# Fitting a nanobody to the loops of PuuR

How does a protein grip a surface that is part oily, part charged and mostly loop? The target here, the HTH-type transcriptional regulator PuuR from Bacillota (possibly just one domain of it), poses this problem. Its site mixes aromatic rings, arginines and exposed backbone. A binder has to cover the nonpolar groups while giving any buried polar group a partner to replace water.

Target sequence: MVRFMRNEKLYQLRRERGLSQVKVASAVGITQSAYAMIERGQRYPRKETMKKLADYFGLTVDELFFK

Starting nanobody (VHH): EVQLQASGGGLVQAGGSLRLSCAASGRTSSIVYMAWFRQAPGKEREFVTAINRIGGRTSYTDSVKGRFTISRDNAKNTVYLEMNSLKPEDTAVYYCATLPPGGDVLIDSAKSYNYWGQGTQVTVSS

Predicted structure:
């Protein structure tokens, strides 16, 4: 199997706010499965999804996905 | 319009080490991930490892974890694969590849990658 490096920023933000993966996925208009893959680093999301996640958590795309 | 030059392959005895290089040229600012895939005779091309060129996040297939290390030198637009404790089952042609912007793709899927190097042969004898 392949082991991906989890997006630690995304994971920690979700956990700190007591949110389920389903809740975050629903809020940004993607499936829970797609969100889970993004969070664990398996899927590279399209620009629109990155922006929605960044906006949801109150960060820039760069802060959330690139540093 | 990205060109990839993979090098560093060769013949080595089991337990040995090799270092592969993949130099990218052209529109390198369009690269999000660089990855190594390998293809053994009679097998499908398989994912080995990848690195995010900006954030440095890495992934590895289980069979190479702890033995292989991917690294980058962004000034040279080059990624390296340090391969240690090599086994006969590591014998393959190793290909480097680039993942473009646009997204919504799986990082371990060859279909996600747009440019490919010519490959470099790694042969591990027992």
């Amino acid at each position: 199997m392949v082991r991906f490096m989890r997006n630690e920023k995304l994971y920690q933000l979700r956990r700190e706010r007591g949110l389920s993966q389903v809740k975050v996925a629903s809020a940004v208009g993607i499936t829970q499965s797609a969100y889970a893959m993004i969070e664990r680093g398996q899927r590279y999301p399209r620009k629109e999804t990155m922006k929605k996640l960044a906006d949801y958590f109150g960060l820039t795309v760069d802060e959330l996905f690139f540093k | 319009e990205v060109q990839l030059q993979a090098s560093g392959g060769g013949l080595v005895q089991a337990g040995g080490s090799l270092r592969l290089s993949c130099a990218a040229s052209g529109r390198t600012s369009s690269i999000v991930y660089m990855a190594w895939f390998r293809q053994a005779p009679g097998k499908e091309r398989e994912f080995v490892t990848a690195i995010n060129r900006i954030g440095g996040r890495t992934s590895y297939t289980d069979s190479v974890k702890g033995r292989f290390t991917i690294s980058r030198d962004n000034a040279k637009n080059t990624v390296y694969l340090e391969m240690n404790s090599l086994k006969p089952e590591d014998t393959a042609v190793y290909y480097c590849a680039t993942l473009p912007p646009g997204g919504d793709v799986l990082i371990d899927s060859a279909k996600s990658y747009n440019y490919w190097g010519q490959g470099t042969q790694v042969t591990v004898s027992s």

Numbering runs sequentially along each chain and follows no antibody scheme. Every structure and outcome here is computed, so statements about binding are predictions, not measurements.

At the start, the nanobody's CDR2 and adjoining framework lie along the target's N-terminal stretch, M1 to M5. CDR3 follows the target loop from Q42 to R46, and CDR1 touches the target's Y44. Each candidate is made from the current lead, initially this starting design, and compared with it.

## 1. Position 59

Mutating S to A at position 59, in CDR2, is predicted to stabilize the complex, and this candidate becomes the current lead. Both side chains pack against the target's F4, but alanine lacks the hydroxyl, which is probably a poor neighbour for a nonpolar ring. Elsewhere, the binder's D108 gains a hydrogen bond to the target's Q42.

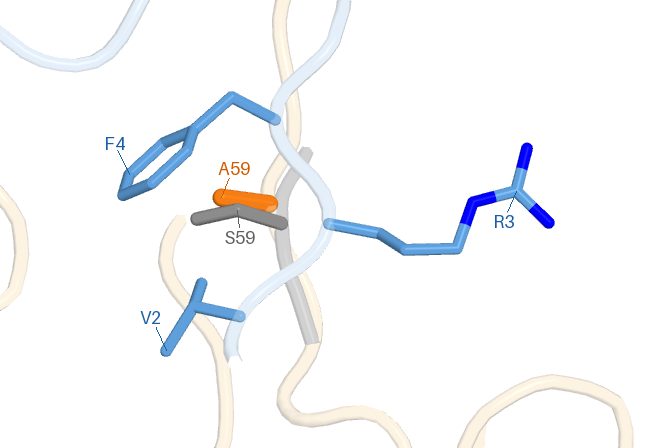
S to A at position 59 beside the target's V2, R3 and F4, with the old side chain gray, the new one orange and target residues blue. Here and below, any dashes link polar atoms that lie close in one sampled model; the text counts only contacts that most of the models share.

## 2. Position 104

With D to E at position 104, in CDR3, predicted binding is much weaker, so the current lead stays. Aspartate forms a salt bridge with the target's R43. Glutamate keeps it, packs against R43, P45 and R46, and adds a hydrogen bond to the target's T49. These contacts do not explain the loss. Perhaps the longer side chain reaches its partners only with some strain.

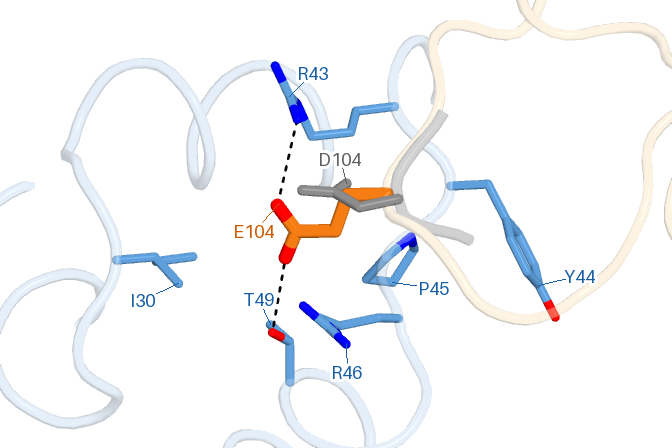
D to E at position 104, with the target's R43, P45, R46 and T49.

## 3. Position 59

A to V at position 59 is predicted to be strongly deleterious and is dropped. Alanine rests against the target's F4, whereas the valine variant has no reliable modelled placement on the target. Both residues are nonpolar, which points to size: a branched side chain may hold the neighbouring backbones too far apart.

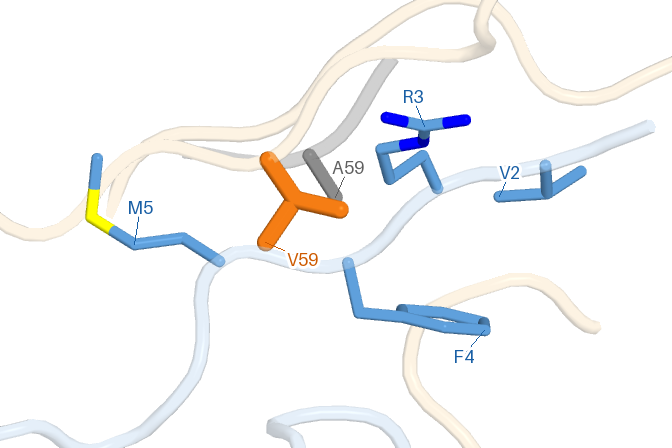
A to V at position 59, near the target's V2, R3, F4 and M5.

## 4. Positions 32, 103 and 107

This candidate combines V to L at position 32, G to F at position 103 and I to V at position 107. The modelled interface improves, and all three mutations enter the current lead.

In CDR1, V32 packs against the target's Y44, while the longer L32 also reaches the target's F66. In CDR3, F103 only grazes target residues Y44 to R46, as the glycine does. V107 keeps the isoleucine's packing and backbone hydrogen bond with the target's Q42, and also touches F4 and Y44. The binder's Y33 now packs and hydrogen-bonds with Y44, while its I54 loses contact with F66. Better coverage of the aromatic rings is a plausible cause, but no single mutation can take the credit.

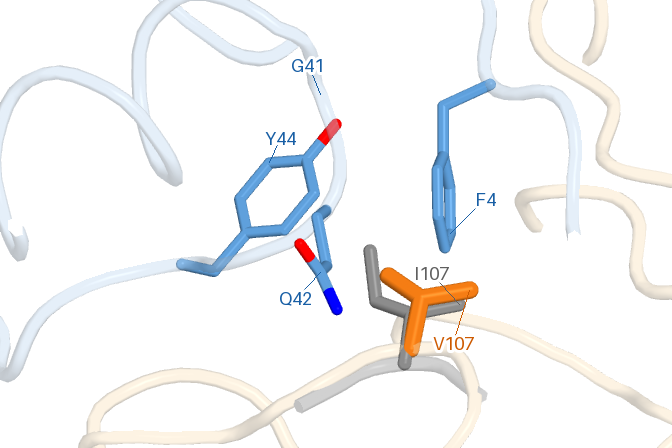
I to V at position 107, among the target's F4, G41, Q42 and Y44.

## 5. Position 104

D to T at position 104 is expected to hurt badly and is not kept. No convincing complex emerges. Threonine is neutral and cannot reproduce the aspartate's salt bridge with the target's R43. Since glutamate also fares poorly, the position seems to need both the charge and the short reach of aspartate.

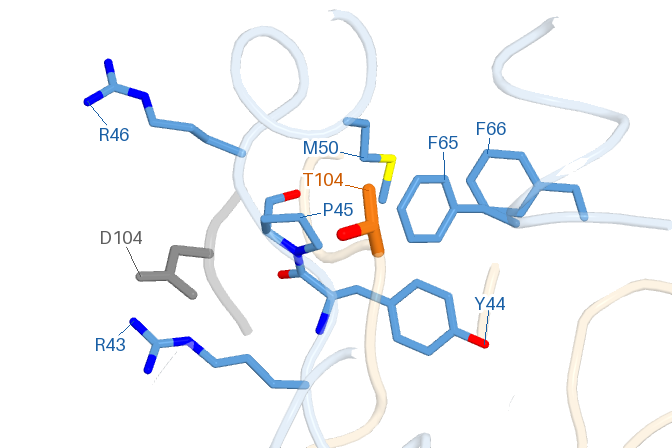
D to T at position 104, overlaid on the earlier design's pose, near the target's R43, Y44, P45 and R46.

## 6. Position 102

Changing G to R at position 102, in CDR3, is predicted to destabilize the complex greatly, and the current lead stands. Glycine makes a backbone hydrogen bond with the target's K47, but the arginine variant cannot be placed with confidence. Arginine brings bulk and positive charge toward a lysine, and it may also resist a backbone shape that glycine adopts easily.

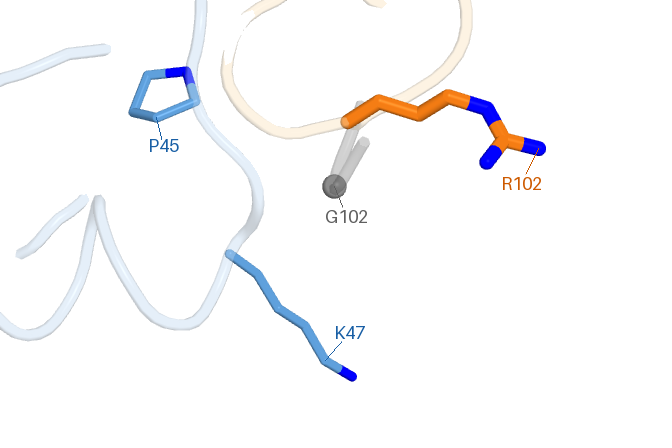
G to R at position 102, overlaid on the earlier design's pose, beside the target's P45 and K47.

## 7. Position 101

After P to L at position 101, in CDR3, predicted binding is much stronger, making this candidate the current lead. Proline has no consistent contact with the target. Leucine packs against the target's F66, joining the binder's L32 on that ring. Burying more nonpolar surface is a likely benefit, and removing proline may also let the loop settle. In CDR2, the binder's R57 gives up packing on the target's N7 and gains hydrogen bonds to the backbone of M5 and R6.

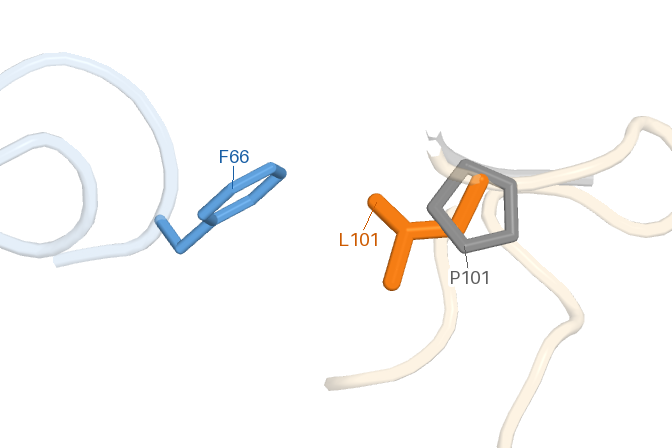
P to L at position 101, with the target's F66.

## 8. Position 108

D to Y at position 108, in CDR3, is predicted to be highly deleterious and is set aside. Aspartate packs against the target's V2 and F4 while hydrogen-bonding to Q42. A ring might seem well suited to those nonpolar neighbours, yet the variant has no dependable bound arrangement. Tyrosine may be too large, and it cannot mimic the carboxylate.

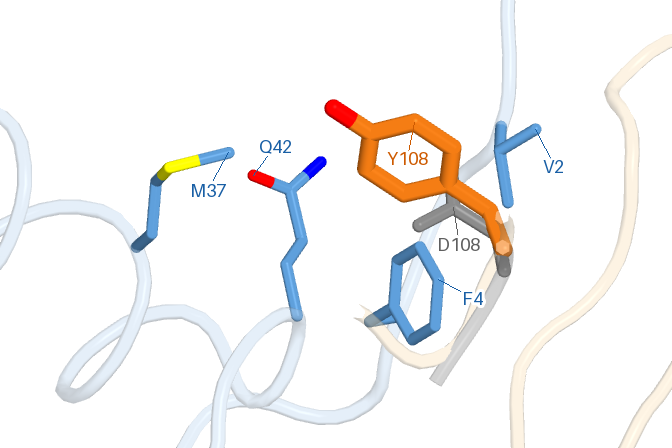
D to Y at position 108, among the target's V2, F4, M37 and Q42.

## 9. Position 108

The mutation D to E at position 108 makes the modelled interface deteriorate sharply, so aspartate stays. Glutamate retains the F4 contact and the Q42 hydrogen bond, but packs against Q42 in place of V2. The binder's R57 also loses its bonds to the backbone of the target's M5 and R6. With the charge conserved, the extra length is the likely problem, perhaps shifting the target's N-terminal stretch.

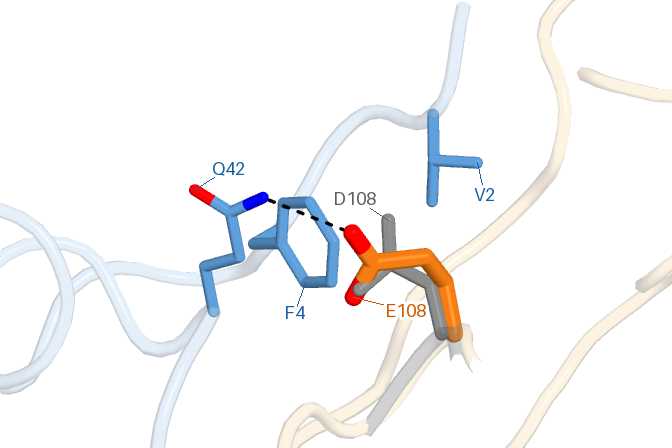
D to E at position 108, with the target's V2, F4 and Q42.

## 10. Position 105

V to L at position 105, in CDR3, is expected to hurt considerably and is not carried forward. Either residue makes a backbone hydrogen bond with the target's Y44. The differences lie elsewhere: the binder's Y33 loses its hydrogen bond to Y44, and R57 loses its bonds to the M5 and R6 backbone. Valine's compact, beta-branched shape may support the loop in a way that leucine does not.

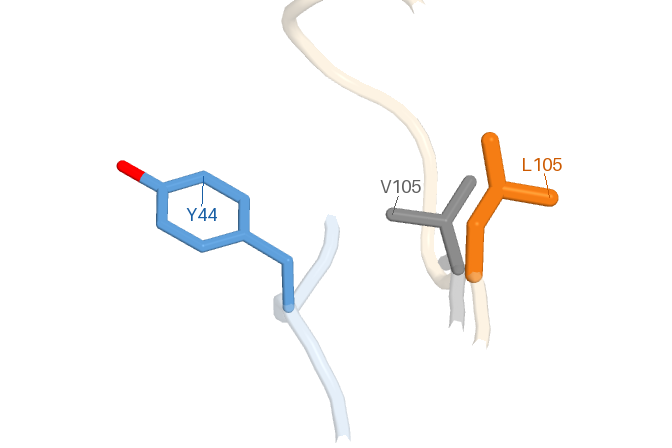
V to L at position 105, beside the target's Y44.

## 11. Position 32

With L to I at position 32, predicted binding is weaker, and leucine remains. Isoleucine still packs against the target's Y44 but misses F66. The binder's I54 picks up F66 and R57 returns to the target's N7, but the Y33 hydrogen bond and the R57 bonds to the target backbone disappear. Because these side chains are isomers, the difference probably lies in where they branch.

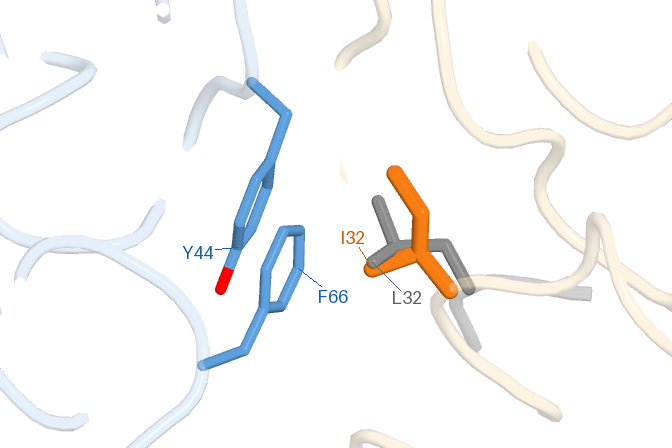
L to I at position 32, with the target's Y44 and F66.

## 12. Positions 58, 102 and 108

Together, T to I at position 58, G to P at position 102 and D to P at position 108 are predicted to destabilize the complex severely. None is kept, and no credible complex is modelled. In the current lead, T58 in CDR2 only brushes the target's R3 and M5, G102 bonds to the K47 backbone, and D108 contacts V2, F4 and Q42. Proline restricts the backbone and has no amide hydrogen, so either proline could disturb CDR3, but the three effects cannot be separated.

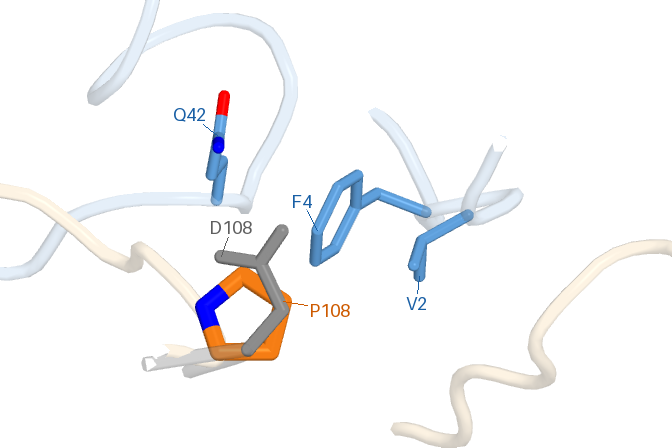
D to P at position 108, overlaid on the earlier design's pose, near the target's V2, F4 and Q42.

## 13. Position 108

For D to K at position 108, predicted binding is far weaker, and the current lead holds. The variant's position on the target is uncertain. Lysine replaces a short hydrogen-bond acceptor beside the target's Q42 with a long, positive donor. Alongside tyrosine and glutamate, this suggests a space closely fitted to aspartate.

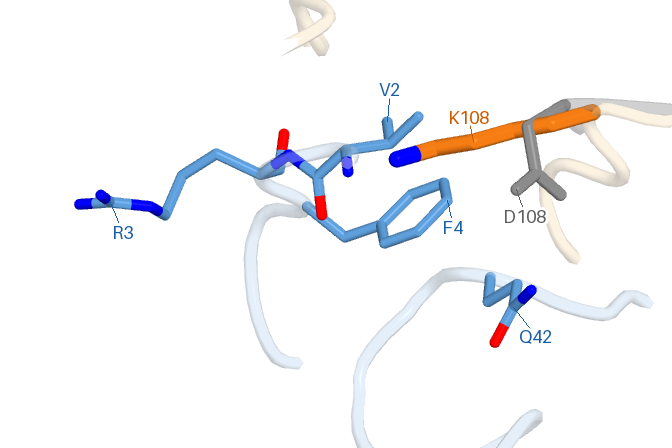
D to K at position 108, overlaid on the earlier design's pose, near the target's V2, R3, F4 and Q42.

## 14. Position 104

D to T at position 104, now made with L101 present, is again predicted to be strongly deleterious and is discarded. Here aspartate pairs with the target's R43 and packs against P45, while threonine again yields no trustworthy complex. The added packing on F66 apparently cannot make up for losing this aspartate.

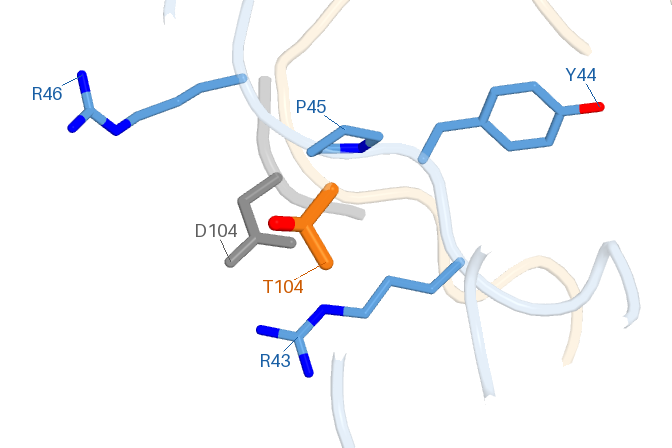
D to T at position 104, overlaid on the earlier design's pose, with the target's R43, Y44, P45 and R46.

## 15. Position 59

A to S at position 59 restores the starting residue, and the modelled interface deteriorates greatly. Alanine stays. Serine still packs against the target's F4, and the binder's I54 regains F66, so the contacts do not account for so large a drop. The direction agrees with the first candidate and, with the valine result, suggests that this spot favors a side chain both small and nonpolar.

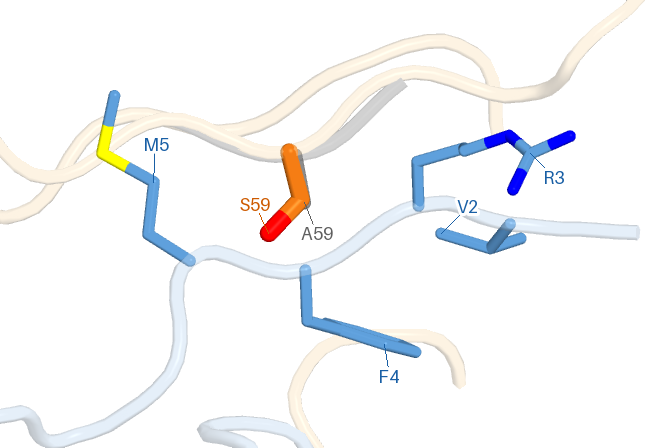
A to S at position 59, near the target's V2, R3, F4 and M5.

## 16. Position 32

Mutating L to K at position 32 is expected to hurt a great deal, so the current lead is unchanged. Lysine packs against the target's Y44 and F66 as leucine does, but brings a charge that may be costly to shield from water. CDR2 also rearranges. The binder's R57 loses its packing on M5 and its bonds to the M5 and R6 backbone. New contacts from the binder's I54, R57 and T58 to the target's K67, N7 and M5, respectively, do not appear to compensate.

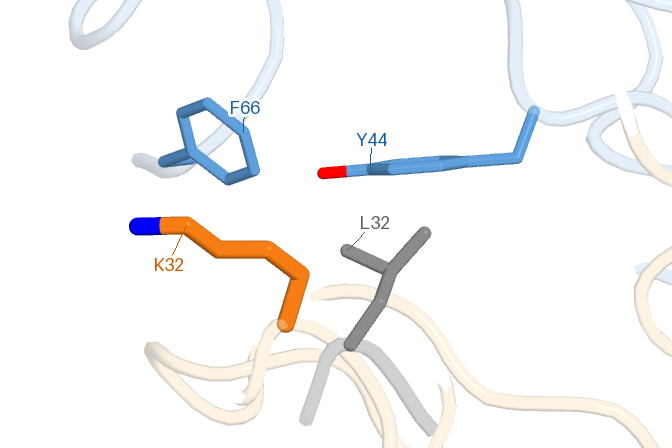
L to K at position 32, with the target's Y44 and F66.

## 17. Positions 57, 106 and 108

This candidate carries R to K at position 57, L to M at position 106 and D to P at position 108. Predicted binding is much weaker, and all three are dropped. The model finds no secure placement. In the current lead, R57 hydrogen-bonds to the target's Y44 and to the M5 and R6 backbone, a network that lysine would struggle to copy without a guanidinium group. L106 in CDR3 packs against the target's R43, and proline at 108 removes the carboxylate beside Q42. Any of the three could contribute.

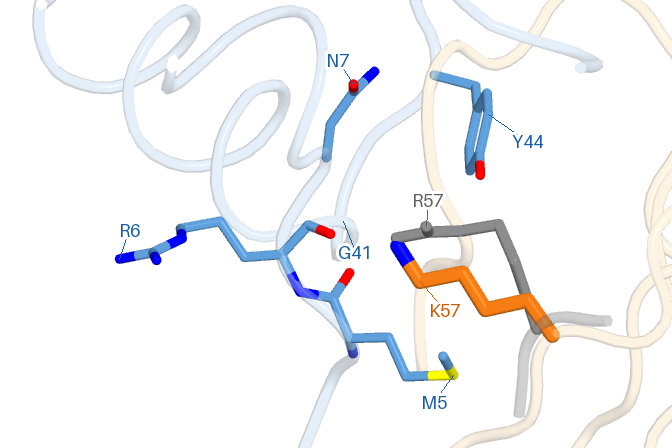
R to K at position 57, overlaid on the earlier design's pose, among the target's M5, R6, N7, G41 and Y44.

## 18. Positions 101, 105 and 107

L to I at position 101, V to M at position 105 and V to G at position 107 are jointly predicted to destabilize the complex greatly, and none is adopted. No confident structure of the complex results. The mutations reshape the side chain on the target's F66, lengthen the residue paired with the Y44 backbone, and remove the side chain touching F4, Q42 and Y44. Glycine may leave a cavity and loosen CDR3, though its share of the loss is unknown.

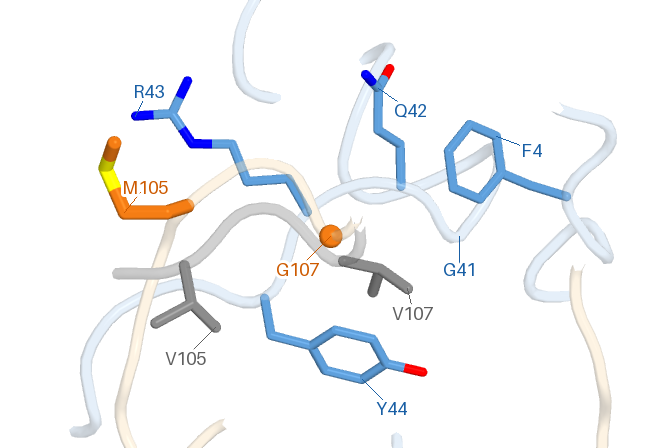
V to G at position 107 and V to M at position 105, overlaid on the earlier design's pose, with the target's F4, Q42, R43 and Y44.

## The resulting design

The best design overall is candidate 7, which differs from the start by L32, A59, L101, F103 and V107. Its predicted binding is much stronger than the starting nanobody's, and its interface is modelled with confidence.

Final sequence: EVQLQASGGGLVQAGGSLRLSCAASGRTSSILYMAWFRQAPGKEREFVTAINRIGGRTAYTDSVKGRFTISRDNAKNTVYLEMNSLKPEDTAVYYCATLPLGFDVLVDSAKSYNYWGQGTQVTVSS

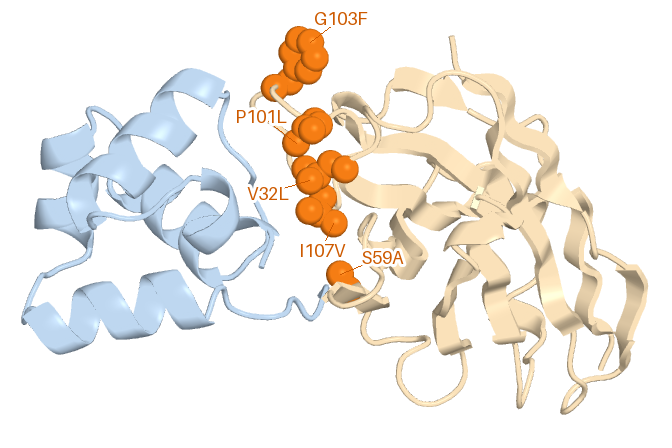
The whole final complex, with the target pale blue, the binder pale orange and side chains that differ from the start as orange spheres.

## What this target wants from a binder

The predictions favor closely fitted nonpolar side chains on the target's aromatic rings. Leucines at binder positions 32 and 101 cover F66, with L32 and Y33 also meeting Y44, and alanine at 59 suits F4. V107 lies against F4, Q42 and Y44, although its own benefit, like that of F103, is never isolated.

They also favor short acidic side chains at binder positions 104 and 108, facing the target's R43 and Q42. Backbone hydrogen bonds run through the interface, from the binder's Y60 and D62 to the target's R3 and M1, and from G102, V105 and V107 to K47, Y44 and Q42. The binder's R57 ties the target's M5 and R6 backbone to its Y44.

The predictions argue against lengthening or replacing either aspartate, adding bulk or a hydroxyl at 59, putting isoleucine or lysine at 32, and swapping G102 for arginine or V105 for leucine. Even conservative mutations can be costly in these models, so the favored binder matches the length and branching of each side chain to the site as carefully as its charge.